The target is a RusA family crossover junction endodeoxyribonuclease from Streptococcus, or possibly one domain of it: MKLTLNIEPKPQSRPRLAVVRGRASAYEKNDMRLWRRQCALLVRNQWKGKKHDAALKVKATFYIKPTKQLLNTKYKRPMLEAETIPVATLPDTDNYIKSLFDSISDAGCVWTDDGRVSEIWAKKVYSLNPRIEVEIEELHE

The starting binder is a nanobody: DVQLVESGGGLVQPGGSLRLSCAASESISGISLMAWYRQGPGEQRELVAVIQNNGVAAYADSVKGRFTISRDNAKNMVYLLMSNLRPEDTAVYYCNRGGGGPWGQGTQVTVSS

Computed backbone of the complex, before any changes:
């Protein structure tokens, strides 16, 4: 089953302590929490399949907002529109996978836990339409 | 970054209705997700509703069936129509573009007899 989550991808953050009257730490934690709840709500609203308890394959594409430099590079615009420009910079792809999987688990309707995922394929590309596309399939033994 | 200004809050009796508005300083047509949040007294900010750029909406369970989120990309506006309001809906309501600051001042909604 394929999900299209129209939300800007957000990587799992590491804690960074920059204390401004106690708010910076709470702000960072709140942003990640709020993003996961948004993503989980999108998953919950869109998922119409069964709750999987078998081994799974997951294919995820993270569509990342372009840099200002890329937006201003006219000859690359057709490739940007075709969504064929890979993201080869930080944040790491595994941090995007982590935040996505936590959101899918929090939705509570897709799998019993993410331990069921035996195969993962993922990429990140630049797009003028930031989103996450996820395909989830049972593996046949 | 886009600036968002909330309005339309007020004092209302239980069972009443309000329509909140969120005015954007820039075009929102390219923004994948717009959201309403709320924060009650002594509580953490919580998600109320989201709406995608294709018009598909989703709601927190606490407001499902009572609240309607909409967006008008031509006017750079996001709305929250609140019906059958309850005292527990009392909060400051915020519009945002999917997690993270900056946040505006919000608009106060008070549901009281």
């Amino acid at each position: 089953m394929k999900l299209t989550l129209n939300i800007e991808p957000k990587p799992q953050s590491r804690p960074r302590l920059a204390v401004v009257r106690g708010r910076a730490s709470a702000y960072e934690k709140n942003d990640m929490r709020l993003w996961r709840r948004q993503c989980a709500l999108l998953v919950r609203n869109q998922w119409k399949g069964k709750k999987h308890d078998a081994a799974l394959k997951v294919k995820a594409t993270f569509y990342i907002k372009p840099t200002k430099q890329l937006l201003n590079t006219k000859y690359k615009r057709p490739m940007l529109e075709a969504e064929t420009i890979p993201v080869a910079t930080l944040p790491d792809t595994d941090n995007y996978i982590k935040s996505l999987f936590d959101s899918i688990s929090d939705a509570g309707c897709v799998w019993t836990d993410d331990g069921r995922v035996s195969e993962i394929w993922a990429k990140k590309v630049y797009s003028l339409n930031p989103r996450i596309e996820v395909e989830i399939e049972e593996l046949h033994e | 970054d886009v600036q968002l200004v909330e309005s339309g809050g007020g004092l209302v009796q239980p069972g009443g209705s309000l329509r909140l508005s969120c005015a954007a300083s820039e075009s929102i047509s390219g923004i994948s997700l717009m959201a309403w949040y709320r924060q009650g007294p002594g509580e953490q900010r919580e998600l109320v509703a989201v709406i995608q750029n294709n018009g598909v909406a989703a709601y927190a369970d606490s407001v499902k069936g009572r609240f309607t989120i909409s967006r008008d990309n031509a006017k750079n506006m996001v709305y929250l129509l609140m019906s059958n309001l309850r005292p527990e809906d009392t909060a400051v309501y915020y519009c945002n573009r999917g997690g993270g600051g900056p946040w505006g001042q919000g608009t106060q909604v008070t549901v009281s007899s």

Residues are numbered sequentially along each chain, not by an antibody scheme. All structures and binding outcomes here come from prediction, not measurement.

The site combines a helical face of the target with neighboring loops. On the helical face, the nanobody's framework residues Tyr37, Leu47 and Trp103 cover target Leu34, Gln38 and Leu41, while Val50 and Ala58 of CDR2 rest on Leu41. Binder Leu33, in CDR1, lies between target Ile7, Gln38 and Leu42. In the target's loops, Pro130, Asn6 and Glu8 make polar contacts with binder Ser32, Gln52 and Arg97, respectively.

## Round 1: Gly99Ala

Gly99Ala in CDR3 gives a predicted worse binder. The glycine only grazes target Gln38, whereas the alanine packs against target Leu34 and Trp35, and binder Gln44 gains contact with target Arg33. These gains do not explain the decline. One possibility is that the loop, as it stands, pays a price for giving up glycine's backbone freedom. The starting design remains the running best.

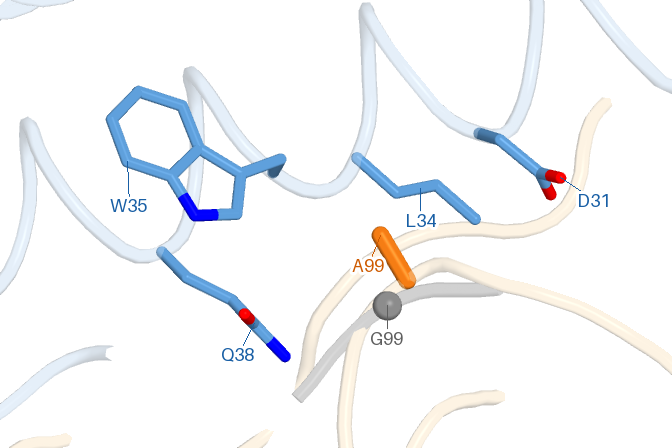
Gly99Ala beside target Asp31, Leu34, Trp35 and Gln38, with the old side chain in gray, the new one in orange and target residues in blue. The close-ups each come from a single predicted structure, whose polar contacts are dashed; only those that persist from model to model count as bonds in the text.

## Round 2: Ser32Asn

Grafting Ser32Asn onto the running best leaves its predicted grip on the target about the same. Both side chains at this CDR1 position hydrogen-bond to the backbone of target Pro130, and asparagine also bonds to target Asn129. Elsewhere, binder Glu46 forms salt bridges with target Arg33 and Arg37. Exposed polar contacts often yield little because they replace bonds to water, which may apply here. Ser32 stays.

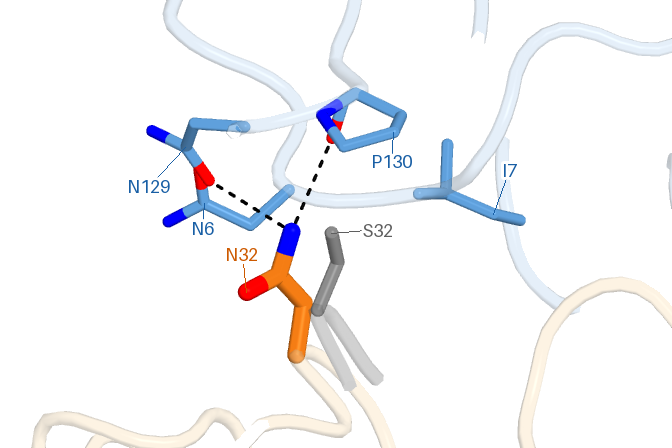
Ser32Asn near target Asn6, Ile7, Asn129 and Pro130.

## Round 3: Gln52Ser

The model says Gln52Ser weakens the interface. From CDR2, glutamine hydrogen-bonds to target Asn6 and packs against both Asn6 and Leu42. Serine keeps only the packing on Asn6, and a new contact between binder Leu47 and target Arg37 does not compensate. Glutamine probably suits this spot because it has both the length to reach the leucine and an amide to pair with the asparagine. It is retained.

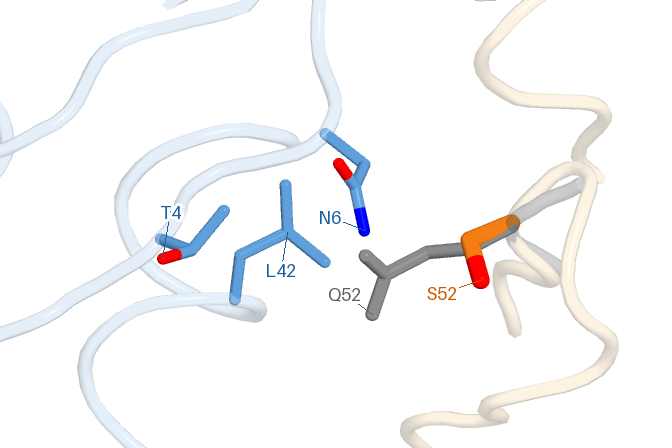
Gln52Ser with target Thr4, Asn6 and Leu42.

## Round 4: Ala57Thr

Set against the running best, the Ala57Thr variant is predicted to bind more weakly. Either residue at this CDR2 position merely brushes target Asn45, so the differences lie elsewhere: binder Glu46 gains salt bridges to target Arg33 and Arg37, but binder Leu33 loses its packing on target Leu42. The branched threonine may nudge the binder enough to disturb that hydrophobic contact. The substitution is dropped.

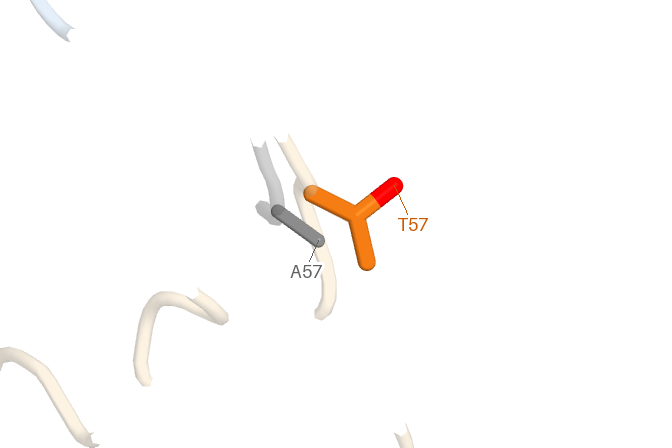
Ala57Thr, with no target residue close enough to be drawn.

## Round 5: Ala58Met

In the Ala58Met variant, the computed interaction with the target is weakened. Alanine fits against target Leu41 and Asn45, while methionine has no reliably predicted placement, so its contacts cannot be described. A long side chain may not fit where a methyl group already reaches the helix, but that is only an inference. Ala58 remains.

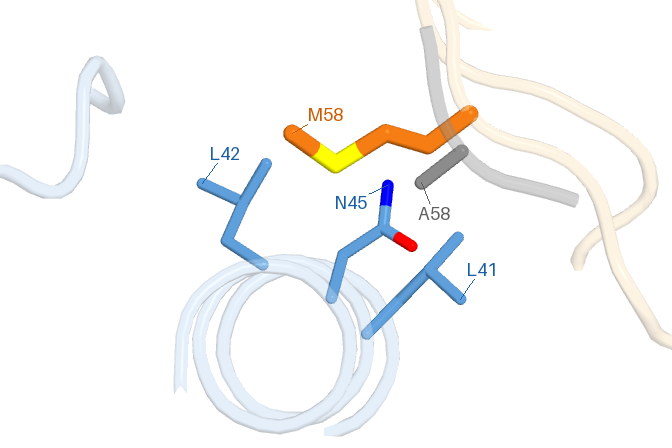
Ala58Met by target Leu41, Leu42 and Asn45.

## Round 6: Gly98Asn

Gly98Asn in CDR3 makes a better binder in the prediction. Glycine has only a glancing contact with target Gln38, and asparagine sits just as lightly against Asp31, Trp35 and Gln38. The firmer gains are in the framework: binder Tyr37 hydrogen-bonds to the backbone of target Leu34, Glu46 forms a salt bridge with target Arg37, and Leu47 packs on that same arginine.

Asparagine may restrain the glycine-rich loop and help the framework settle onto the helix. The Arg37 contacts also appear in earlier variants that do not improve, so they cannot be the whole explanation. This design becomes the running best.

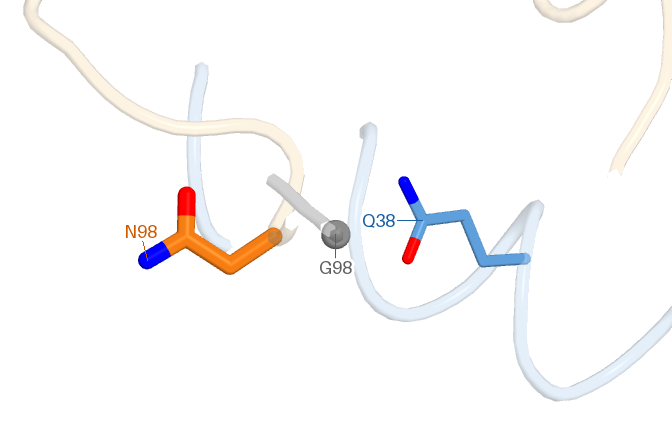
Gly98Asn next to target Gln38.

## Round 7: Gly99Ala

Grafting Gly99Ala onto the running best, which now carries Asn98, improves its predicted grip. Gly99 skims the target from Asn30 to Gln38 without packing firmly. Alanine sets its methyl group against target Leu34, although binder Tyr37 loses its bond to that residue's backbone.

The same substitution is unfavorable in round 1, and the two backgrounds differ only at position 98. Alanine reaches Leu34 in both, so the benefit seems to depend on how its neighbor shapes the loop. A substitution can deserve another test once the residues around it change. The running best now carries Asn98 and Ala99.

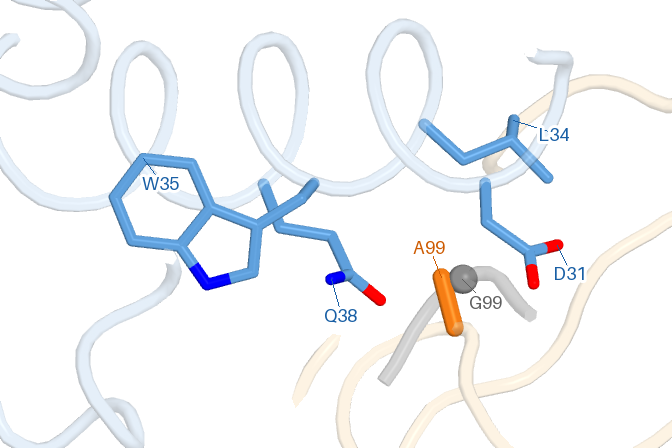
Gly99Ala in the Asn98 background, beside target Asp31, Leu34, Trp35 and Gln38.

## Round 8: Ser32Tyr

According to the model, Ser32Tyr greatly weakens the interface. Serine packs on target Ile7 and hydrogen-bonds to the backbone of Pro130. Tyrosine gives up both interactions, instead lying against target Asn129 and Pro130 and bonding to the backbone of Leu128. Binder Glu46 also loses its salt bridges to target Arg33 and Arg37. Since the smaller asparagine is tolerated in round 2, the ring's bulk probably shifts the binder on the site. Ser32 is kept.

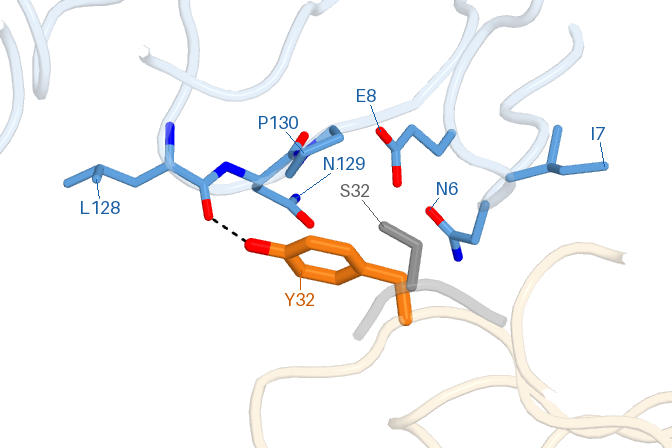
Ser32Tyr among target Asn6, Ile7, Glu8, Leu128, Asn129 and Pro130.

## Round 9: Leu33Ile

Compared with the running best, the Leu33Ile variant is expected to bind far more weakly. Leucine packs against target Ile7, Gln38 and Leu42, linking a loop to the helix. Isoleucine misses Gln38, and the neighboring binder Ser32 loses contact with target Ile7. The two side chains are equal in size and similarly hydrophobic, so shape is the likely cause: isoleucine branches closer to the backbone and fills the space differently. Leu33 stays.

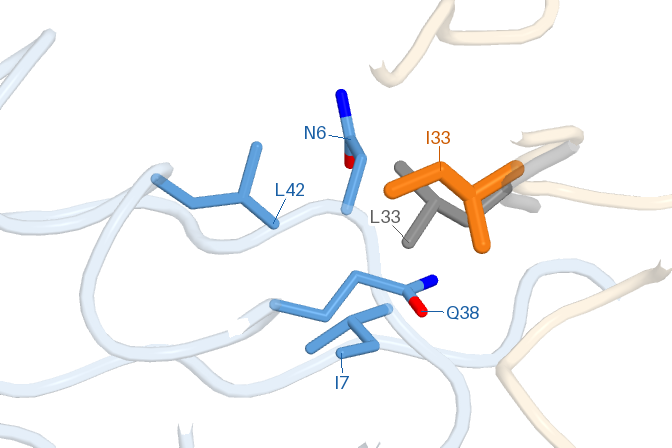
Leu33Ile with target Asn6, Ile7, Gln38 and Leu42.

## Round 10: Ala58Asp

With Ala58Asp, the modelled interaction is weakened. Aspartate keeps alanine's packing on target Leu41 and Asn45 and adds a hydrogen bond to Asn45, while binder Trp103 gains one to target Asp31. However, binder Val50 comes away from target Leu41. A charge beside that leucine is probably costly, and taken with the methionine result, this suggests little room for anything larger than alanine. The running best is unchanged.

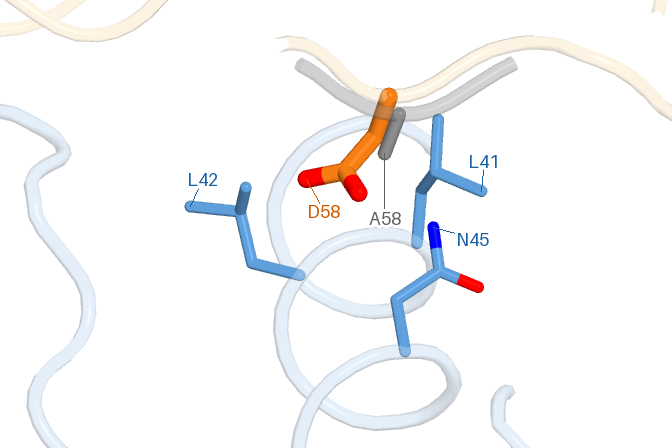
Ala58Asp by target Leu41, Leu42 and Asn45.

## Round 11: Val50His

Val50His in CDR2 brings no real change in predicted binding. Valine packs on target Gln38 and Leu41. Histidine does the same, reaches Leu42 and hydrogen-bonds to Gln38. In exchange, binder Leu33 loses target Leu42 and binder Ala58 loses target Asn45. The larger ring appears to gain contacts at its neighbors' expense, and Val50 is retained.

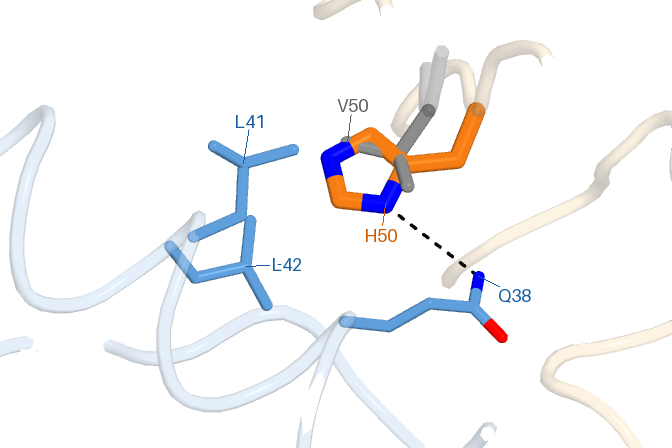
Val50His against target Gln38, Leu41 and Leu42.

## Round 12: Tyr59Phe

Adding Tyr59Phe to the running best leaves its computed grip essentially unchanged. Both rings at this CDR2 position sit at the fringe of the interface, scarcely meeting target Leu41. The tyrosine hydroxyl has no bond to the target to lose, which probably explains why its removal matters so little. Tyr59 remains.

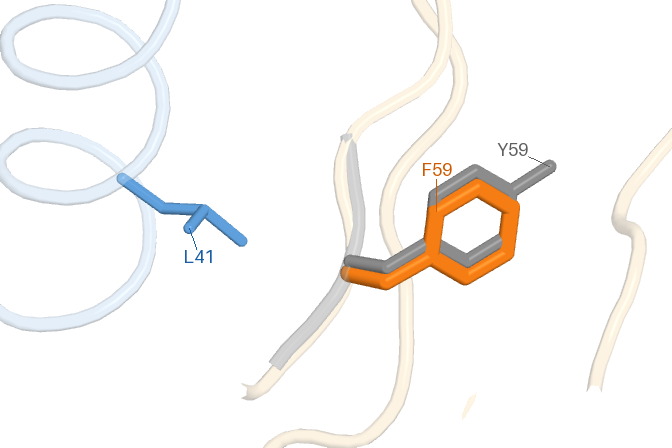
Tyr59Phe near target Leu41.

## Round 13: Asn53His

The model finds that Asn53His leaves the interface about as strong as before. Asparagine, in CDR2, hydrogen-bonds to target Asn129, whereas histidine packs on target Asn6. One contact with this polar patch seems able to stand in for the other. With no clear gain, Asn53 is kept.

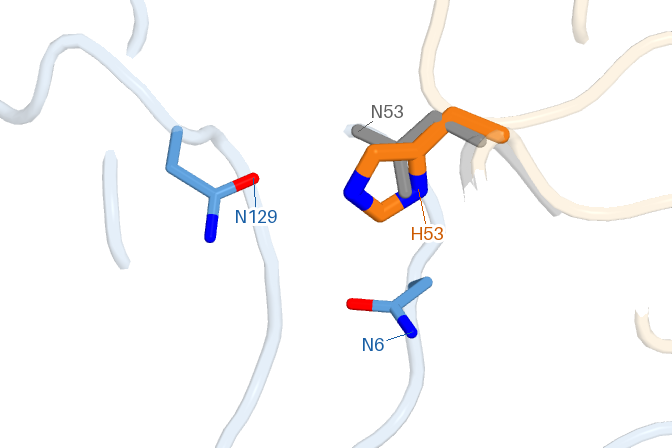
Asn53His with target Asn6 and Asn129.

## Round 14: Ala99Val

Against the running best, the Ala99Val variant is predicted to bind much more weakly. Alanine packs on target Leu34, but valine lies against target Glu8 instead, and binder Arg97 loses its salt bridge to that glutamate. The branched side chain apparently cannot take alanine's place and rearranges the contact, putting a nonpolar group beside a charge that has lost its partner. Ala99 stays.

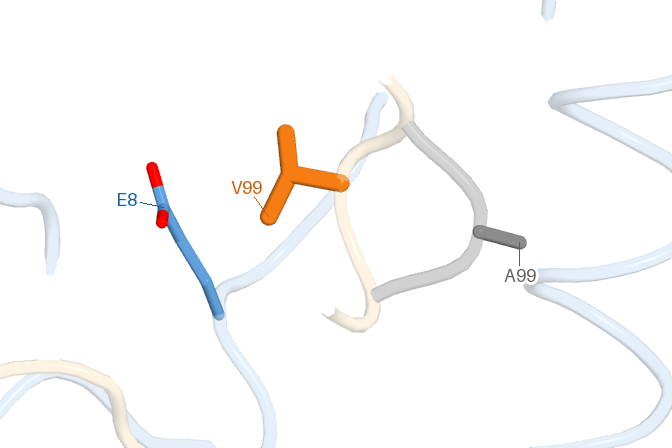
Ala99Val near target Glu8, with the old binder laid onto the new pose.

## Round 15: Ala57Gly

In the Ala57Gly variant, the predicted interaction is preserved. Like alanine, glycine makes only marginal contact with target Asn45. Read alongside round 4, this suggests that the methyl group contributes little, although a larger, branched side chain can interfere. The running best keeps Ala57.

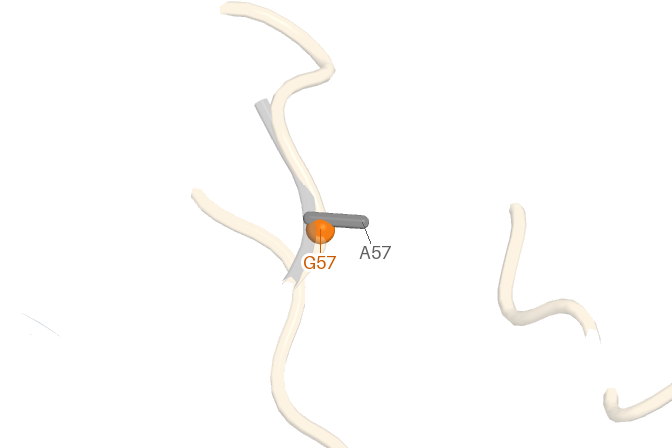
Ala57Gly, with no target residue near enough to be shown.

## Round 16: Asn53Leu

Asn53Leu yields a worse binder in the model. The hydrogen bond to target Asn129 disappears, and leucine finds no stable contact to replace it. Histidine gives up the same bond without penalty but engages target Asn6, so the position seems to need some contact with this polar patch. The substitution is not carried forward.

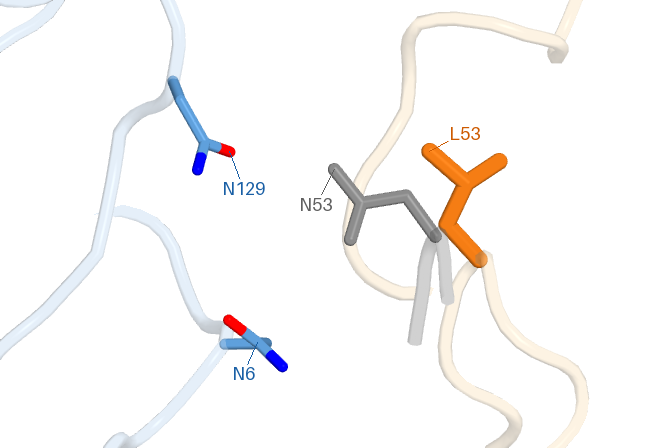
Asn53Leu near target Asn6 and Asn129.

## The resulting design

The overall best is the round 7 design, carrying Gly98Asn and Gly99Ala: DVQLVESGGGLVQPGGSLRLSCAASESISGISLMAWYRQGPGEQRELVAVIQNNGVAAYADSVKGRFTISRDNAKNMVYLLMSNLRPEDTAVYYCNRNAGGPWGQGTQVTVSS

It is predicted to bind far better than the starting nanobody, and its interface is modelled with confidence. In this final complex, binder Asn98 packs on target Glu8 and hydrogen-bonds to its backbone, a contact not seen in round 6, while Ala99 rests on target Leu34.

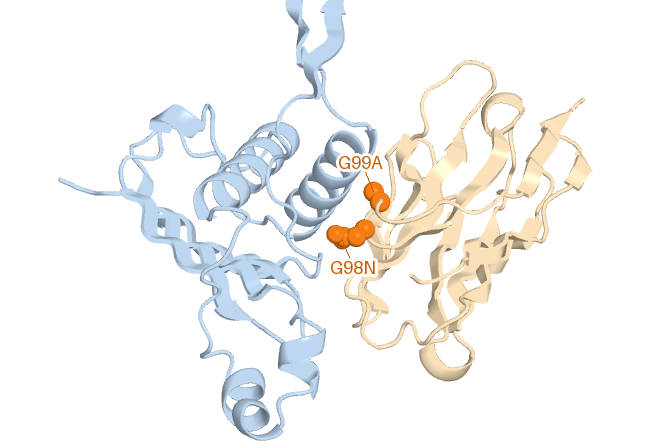
The whole final complex, with the target in pale blue, the binder in pale orange and the side chains of Asn98 and Ala99 as orange spheres.

## What this target wants

The predictions favor closely fitted side chains along the target's helix. That means leucine at binder position 33 against target Ile7, Gln38 and Leu42, and alanine at 58 against target Leu41. In CDR3, they favor asparagine at 98 and, in its company, alanine at 99 against target Leu34. Binder Tyr37, Leu47 and Trp103 also cover this face, though they are not varied here.

Toward the target's loops, the models prefer polar groups of suitable reach: a small hydrogen-bonding residue at 32 for the backbone of target Pro130, glutamine at 52 for Asn6, and asparagine or histidine at 53. The best design also pairs binder Arg97 with target Glu8, Glu46 with target Arg33 and Arg37, and Asp61 with target Arg44, although no substitution tests these pairs directly.

Histidine at 50, glycine at 57 and phenylalanine at 59 are tolerated without predicted benefit. The predictions weigh most heavily against tyrosine at 32, isoleucine at 33 and valine at 99. They also disfavor serine at 52, leucine at 53, threonine at 57, and methionine or aspartate at 58. Overall, they reward fit more consistently than added bulk or extra hydrogen bonds.